# Reading an antibody interface through its mutants

The starting design is an antibody Fv modelled against the putative membrane protein insertion efficiency factor of *Clostridium acetobutylicum*, with its heavy-chain loops providing most of the contact.

Target sequence: MMRRILLKSIKFYRIYLSPLKRNACCKFIPTCSQYAIDAIEKYGALKGSFMAVKRILRCNPFSKGGYDPVK

Starting design: VH: QVQLVQSGAEVKKPGSSVKVSCKASGGTLYKYLVSWVRQAPGQGLEYLGWITQKYGAAKYNEKFKGRVTITADKSTSTAYMELSSLRSEDTAVYYCARDGDFYKGGENIAAYWGQGTMVTVSS VL: DVVMTQSPLSLPVTLGQPASISCRSSQSLVDDDGDNDFYWFQQRPGQSPRRLIYKGSIRDSGVPDRFSGSGSGTDFTLKISRVEAEDVGVYYCMQSDDDPYTFGQGTKLEIK

Binder residues carry H: (heavy chain) or L: (light chain), and target residues have no prefix. Numbering is sequential along each chain.

In CDR-H2, H:Trp50 and H:Ala57 rest against Ile29 in a target loop. H:Tyr55 lies across Ile29, Pro30 and Gln34 and hydrogen-bonds to the helical Asp38, which also forms a salt bridge with H:Lys54. Another loop residue, Tyr67, meets H:Leu33 and H:Ile109 and hydrogen-bonds to H:Asp99. H:Phe102 leans on Lys71, while L:Asp32 and L:Asp97 pair with Arg58 and Lys64, respectively.

All structures, and all verdicts on whether binding rises, falls or holds, are computed rather than measured. Each mutant is built from and compared with the baseline, the best design so far.

## Mutant 1

Do H:Lys104→Ser and L:Asp32→Ser leave binding unchanged?

Result: Yes, predicted binding is about the same, and the baseline stays. Neither side chain at H:104 holds a steady contact. In CDR-L1, serine trades the Arg58 salt bridge for a hydrogen bond. New links from H:Tyr103 to Lys42 and H:Glu107 to Lys71 may offset the lost charge pair.

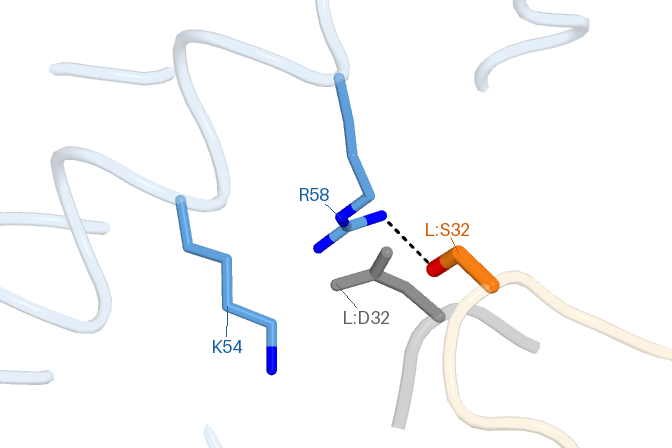
L:Asp32→Ser beside Lys54 and Arg58, with the old side chain gray, the new one orange and target residues blue. Each close-up shows one of several predicted models, with close polar atoms joined by dashes; the discussion ignores those that don't recur across predictions.

## Mutant 2

Are H:Lys54→Tyr and L:Asp97→Tyr bad news for binding?

Result: Yes, predicted binding suffers, and both are dropped. The replacements remove the charges that pair with Asp38 and Lys64. Losing both salt bridges is a plausible cause, but the mutant cannot be placed reliably on the target, so the tyrosines' contacts are unknown.

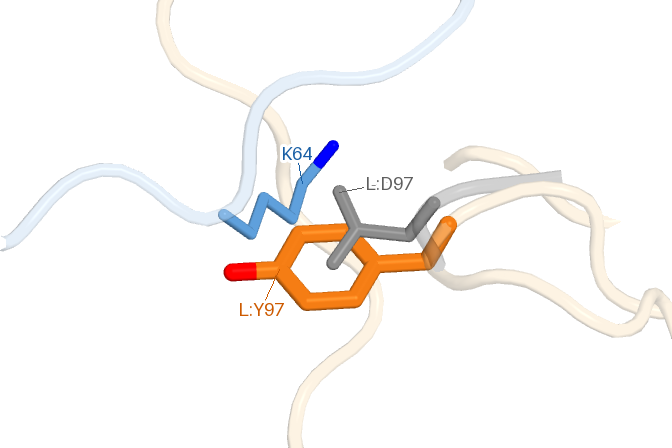
L:Asp97→Tyr shown with Lys64.

## Mutant 3

With H:Thr52→Val, H:Asp99→Glu, H:Lys104→Ser and L:Asp37→Leu, is the binder tighter or looser than the baseline?

Result: Tighter, by prediction, and all four enter the baseline. Threonine at H:52 only grazes Ile29 and Tyr67, whereas the similarly sized, nonpolar valine settles against Tyr67. In CDR-H3, the longer glutamate keeps the Tyr67 hydrogen bond and adds packing. H:104 and L:37 have no steady contact before or after. A snugger fit around Tyr67 may explain the gain, although no replacement is tested alone.

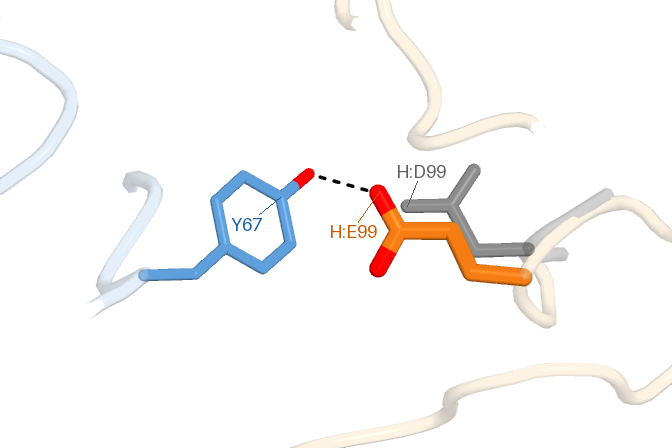
H:Asp99→Glu beside Tyr67.

## Mutant 4

Before H:Lys54→Tyr and L:Asp32→Ser go on an order sheet, do they hurt binding?

Result: No, they are predicted to be essentially neutral, and the baseline stands. Tyrosine exchanges the Asp38 salt bridge for hydrogen bonds to Gln34 and Asp38, so that helix keeps a polar partner. L:Asp32 hydrogen-bonds to Ser63 in this baseline, while serine rests against Arg58. Lys71 loses H:Phe102 but gains salt bridges with L:Asp31 and L:Asp33.

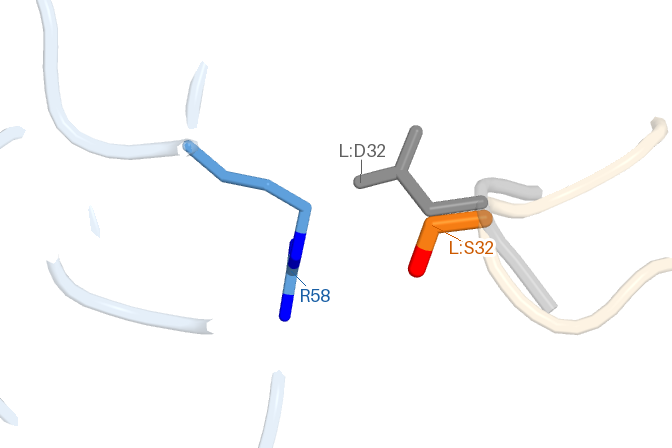
L:Asp32→Ser near Arg58, with the old binder laid onto the new pose.

## Mutant 5

If the baseline acquires H:Glu107→Tyr and L:Leu37→Asp, which way does binding move?

Result: Probably nowhere; predicted binding stays flat, and neither is kept. Glutamate only brushes Tyr67, whereas tyrosine lies along Pro69, Val70 and Lys71 and hydrogen-bonds to the backbone of the last two. L:37 still lacks a steady partner. The pose shifts and H:Phe102 loses Pro69 and Lys71, so one aromatic ring may simply be taking over from another.

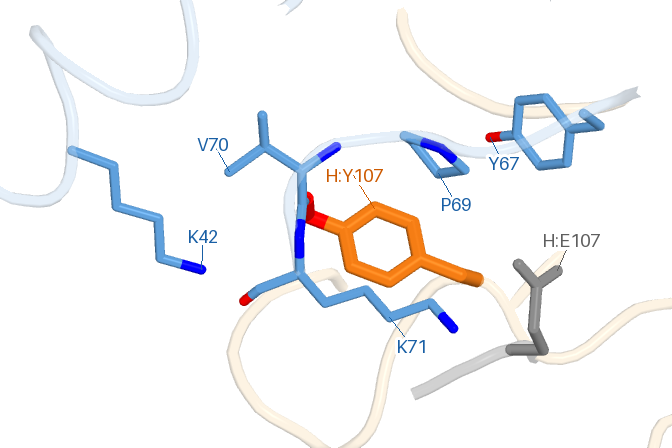
H:Glu107→Tyr near Tyr67, Pro69, Val70 and Lys71, with the old binder laid onto the new pose.

## Mutant 6

True or false: H:Gln53→Asp, H:Glu99→Asp, H:Ser104→Lys and H:Glu107→Ser together favor binding.

Result: False; computed binding is largely unaffected, and the baseline remains. The shorter aspartate at H:99 keeps its Tyr67 hydrogen bond but loses the packing. H:53 and H:104 find no lasting partner, and H:107 still only skims Tyr67. In a shifted pose, H:Trp50 reaches Tyr67, perhaps compensating, and H:Phe102 moves from Pro69 and Lys71 to Lys42.

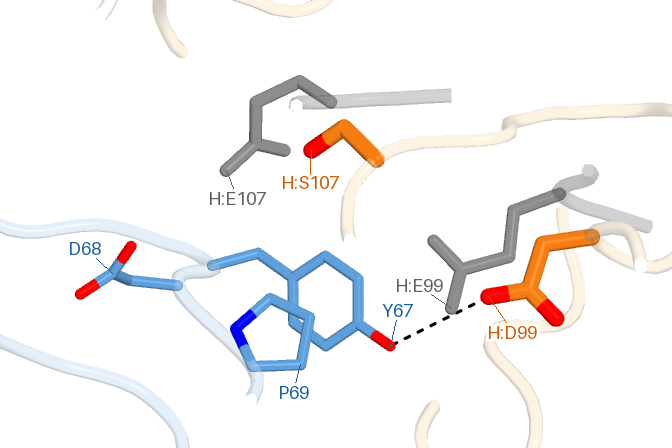
H:Glu99→Asp and H:Glu107→Ser with Tyr67, Asp68 and Pro69.

## Mutant 7

Do H:Leu33→Lys and L:Asp97→Trp leave binding unchanged?

Result: Yes, modelled binding holds about level, and neither is adopted. In CDR-H1, lysine meets Tyr67 as leucine does, presumably through its hydrocarbon stem. In CDR-L3, tryptophan replaces the Lys64 salt bridge with packing against the same residue. H:Trp50 loses Ile29, while CDR-H3 gains contacts with Lys42 and Lys71.

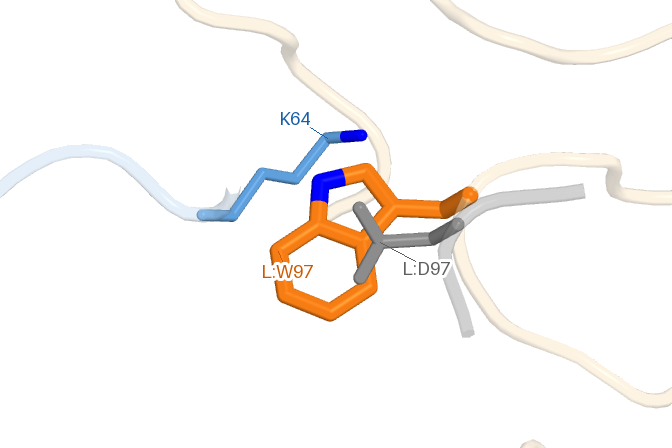
L:Asp97→Trp beside Lys64.

## Mutant 8

Are H:Glu107→Ala and L:Leu29→Val bad news for binding?

Result: No, good news: predicted binding rises, and both join the baseline. Alanine gives up a glancing contact with Tyr67, and neither residue at L:29 steadily touches the target, so the benefit is probably indirect. The pose shifts, bringing H:Trp50 onto Tyr67, and L:Asp33 leaves the like-charged Asp68 to pair with Lys71. Exchanging repulsion for attraction may help, but mutant 4 shows the same changes without a gain, so the contacts are an incomplete explanation.

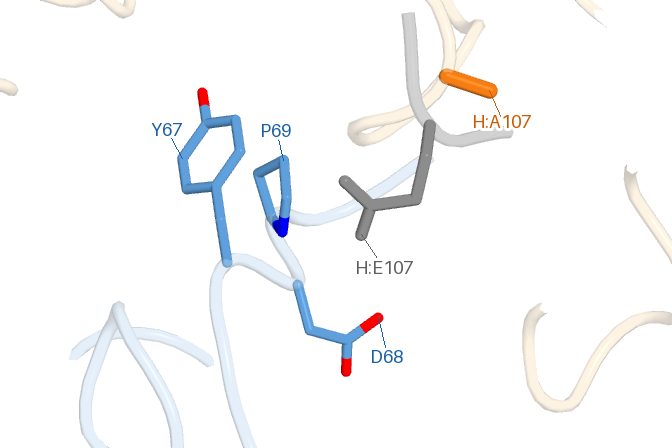
H:Glu107→Ala with Tyr67, Asp68 and Pro69.

## Mutant 9

Do H:Tyr103→Ser and L:Asp32→Ser make a tighter or a looser binder than the baseline?

Result: A tighter one is predicted, and this mutant becomes the baseline. Tyrosine at H:103 lies against Lys42 and Lys71, whereas serine scarcely reaches Lys71. At L:32, serine keeps the packing against Arg58 but gives up the salt bridge. Both positions lose interactions, so the contacts do not explain the improvement.

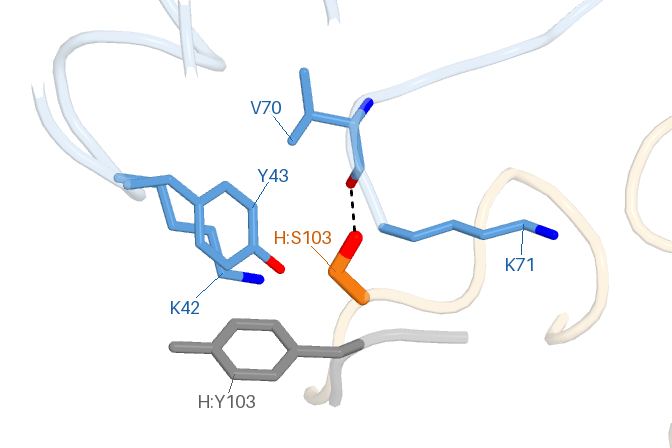
H:Tyr103→Ser with Lys42, Tyr43, Val70 and Lys71.

## Mutant 10

Before anyone orders H:Lys54→Arg, H:Glu99→Ala, H:Ser103→Tyr and H:Ile109→Leu, does the set hurt binding?

Result: Yes, binding is expected to suffer, and the set is discarded. Arginine preserves the Asp38 salt bridge, and the restored tyrosine only brushes Lys42, Val70 and Lys71. Alanine loses both the hydrogen bond and the packing with Tyr67, and leucine, branched differently from isoleucine, also loses that ring. Stripping these partners from Tyr67 is the likeliest cause, even though H:Tyr55 now reaches it.

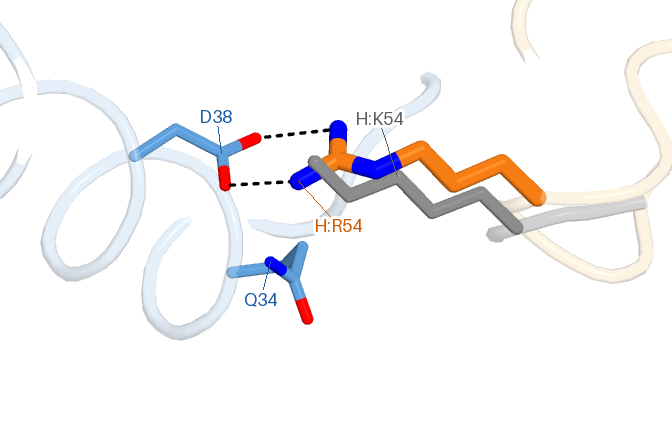
H:Lys54→Arg beside Gln34 and Asp38.

## Mutant 11

Suppose the baseline takes on H:Lys54→Tyr, H:Glu99→Asp, H:Ser103→Tyr and L:Ser32→Asp. Where does binding go?

Result: Downward, by prediction, so the baseline stays. H:Tyr54 swaps the Asp38 salt bridge for hydrogen bonds to Gln34 and Asp38, and H:Asp99 hardly reaches Tyr67. H:Tyr103 covers Lys42, Val70 and Lys71, and L:Asp32 regains its Arg58 salt bridge, but these two replacements undo mutant 9. That reversal and the looser contact with Tyr67 may both contribute.

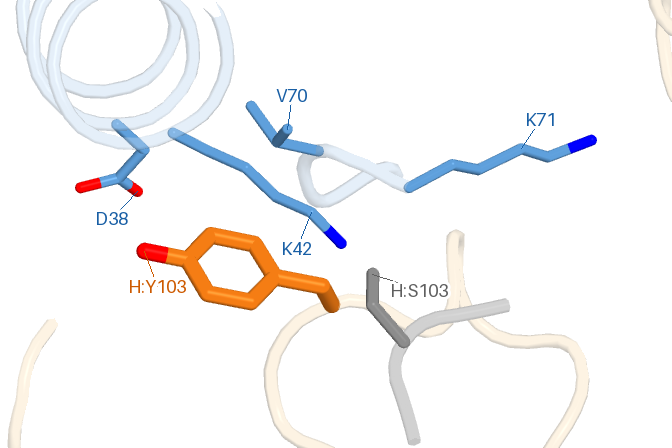
H:Ser103→Tyr with Asp38, Lys42, Val70 and Lys71.

## Mutant 12

True or false: L:Ser32→Gly with L:Asp33→Trp favors binding.

Result: False; the pair is predicted to disfavor binding and is dropped. Glycine, lacking a side chain, keeps little contact with Arg58. Tryptophan spreads over the target's Lys54, Arg58 and Lys71 and hydrogen-bonds to Asp68, but forfeits the Lys71 salt bridge. L:Asp31 also ends up near the like-charged Asp68. Poorer charge matching may outweigh the added packing.

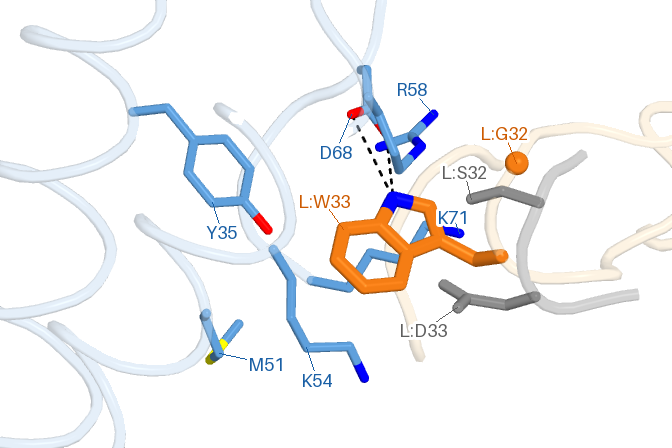
L:Asp33→Trp and L:Ser32→Gly near the target's Lys54, Arg58, Asp68 and Lys71.

## Mutant 13

Is binding unchanged by H:Val52→Thr and H:Ser103→Asp?

Result: Yes, computed binding is much the same, and neither is carried forward. Threonine here sits against Tyr67 as valine does. Aspartate at H:103 turns a faint Lys71 contact into packing and pairs with Lys42. Meanwhile H:Lys54 loses its Asp38 salt bridge, so the gained and lost charge pairs may cancel.

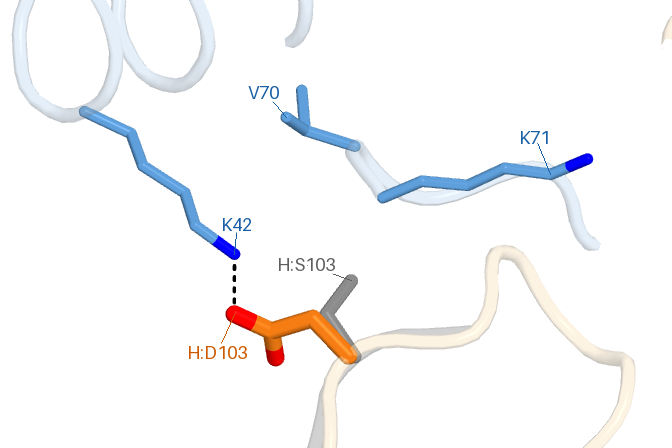
H:Ser103→Asp with Lys42, Val70 and Lys71.

## Mutant 14

Do H:Ser104→Thr and H:Ala107→Asp spell trouble for binding?

Result: Yes, predicted binding falls, and the baseline stands. Serine only grazes Lys71, while threonine makes a backbone hydrogen bond with Tyr43. Aspartate skims Lys71 where alanine has no steady contact. The pose shifts, giving CDR-H3 backbone hydrogen bonds with Lys42 and Lys71, but H:Ile109 loses Tyr67 and L:Asp35 loses its Lys71 salt bridge. The new bonds apparently fail to repay those losses.

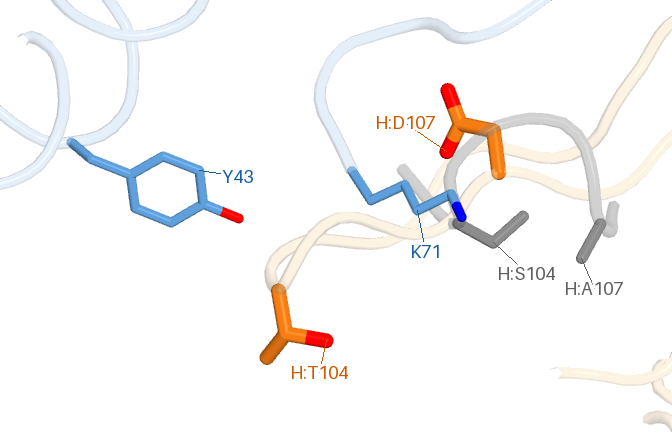
H:Ser104→Thr and H:Ala107→Asp near Tyr43 and Lys71, with the old binder laid onto the new pose.

## Mutant 15

Is the mutant carrying H:Lys54→Leu and L:Ser32→Asp tighter or looser than the baseline?

Result: Far looser, as modelled, and it is set aside. Leucine can offer Asp38 neither a charge nor a side-chain hydrogen bond, and it makes no lasting contact. Aspartate keeps the Arg58 packing and adds a salt bridge. Suspicion falls mainly on leucine, since the tyrosine tolerated in mutant 4 still bonds to Asp38, although this pair does not separate the two effects.

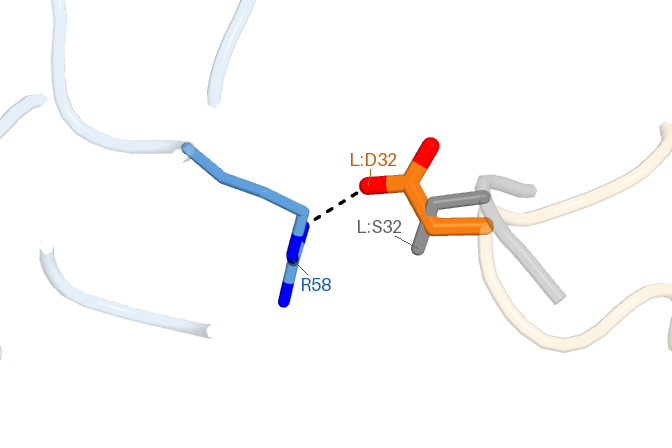
L:Ser32→Asp beside Arg58.

## Mutant 16

Before H:Tyr55→Phe and H:Ile109→Tyr are ordered, do they harm binding?

Result: Yes, predicted binding drops sharply, and neither is kept. Phenylalanine still covers Ile29, Pro30 and Gln34 but lacks the hydroxyl that bonds to Asp38. The bulkier tyrosine at H:109 loses isoleucine's contact with Tyr67. CDR-L1 also loses packing with Arg58 and salt bridges with Lys71. Several parts of the interface give way together, so neither replacement can take sole blame.

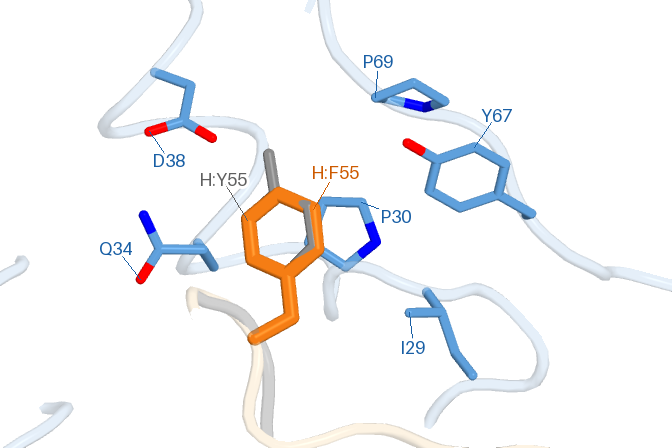
H:Tyr55→Phe with Ile29, Pro30, Gln34 and Asp38.

## Mutant 17

If H:Glu99→Asn and L:Ser32→Asp enter the baseline, which direction does binding take?

Result: Probably neither; predicted binding stays level, and the baseline is retained. Asparagine loses the packing but keeps the Tyr67 hydrogen bond, suggesting that a negative charge is dispensable here. L:Asp32 pairs with Arg58 where serine only rests against it, while L:Asp35 loses its Lys71 salt bridge.

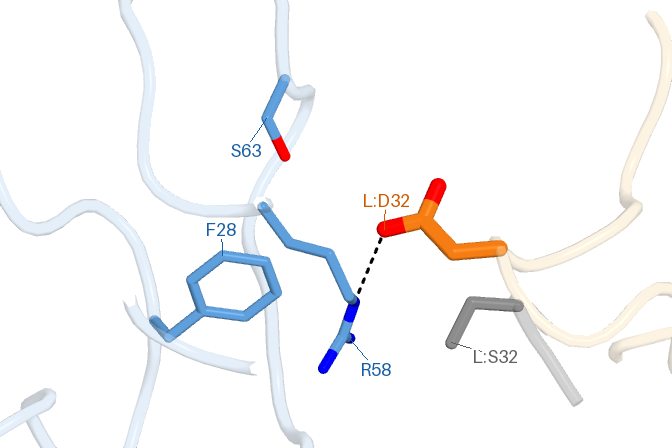
L:Ser32→Asp with Phe28, Arg58 and Ser63.

## The best design and what the target wants

Mutant 9 is the best overall, predicted to bind far better than the start, with a moderately confident modelled interface. It carries H:Thr52→Val, H:Asp99→Glu, H:Tyr103→Ser, H:Lys104→Ser, H:Glu107→Ala, L:Leu29→Val, L:Asp32→Ser and L:Asp37→Leu.

Final design: VH: QVQLVQSGAEVKKPGSSVKVSCKASGGTLYKYLVSWVRQAPGQGLEYLGWIVQKYGAAKYNEKFKGRVTITADKSTSTAYMELSSLRSEDTAVYYCAREGDFSSGGANIAAYWGQGTMVTVSS VL: DVVMTQSPLSLPVTLGQPASISCRSSQSVVDSDGDNLFYWFQQRPGQSPRRLIYKGSIRDSGVPDRFSGSGSGTDFTLKISRVEAEDVGVYYCMQSDDDPYTFGQGTKLEIK

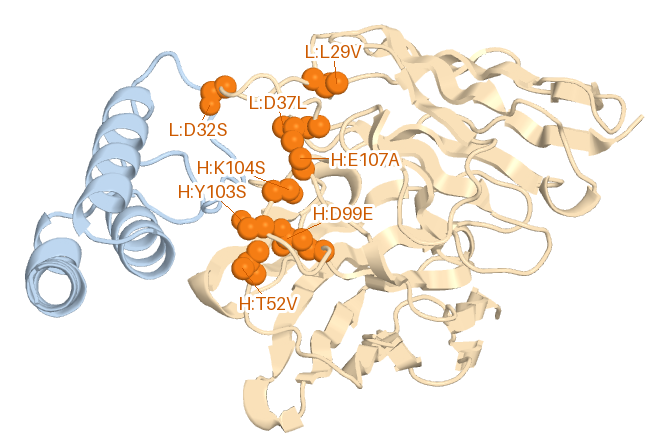
The final complex, with the target pale blue, the binder pale orange and side chains that differ from the start as orange spheres.

Because every mutant combines replacements, preferences at single positions are inferences. The predictions favor surrounding Tyr67 with nonpolar surface from H:Leu33, H:Trp50, H:Val52 and H:Ile109, plus a hydrogen-bonding side chain at H:99. At Ile29, Pro30 and the adjoining helix, they favor packing from H:Trp50, H:Tyr55 and H:Ala57, with Asp38 met by the H:Tyr55 hydroxyl and a positive or hydrogen-bonding residue at H:54.

On the light chain, the favored design sets L:Asp31, L:Asp33 and L:Asp35 against Lys71. L:Asp97 pairs with Lys64, though tryptophan appears tolerable there, and serine at L:32 suffices beside Arg58. Small residues serve at H:103 and H:107, where extra contacts bring no predicted gain.

The predictions disfavor combinations that deprive Asp38 of polar partners, pull H:99 or H:109 away from Tyr67, or trade the CDR-L1 charge pairing with Lys71 for bulk.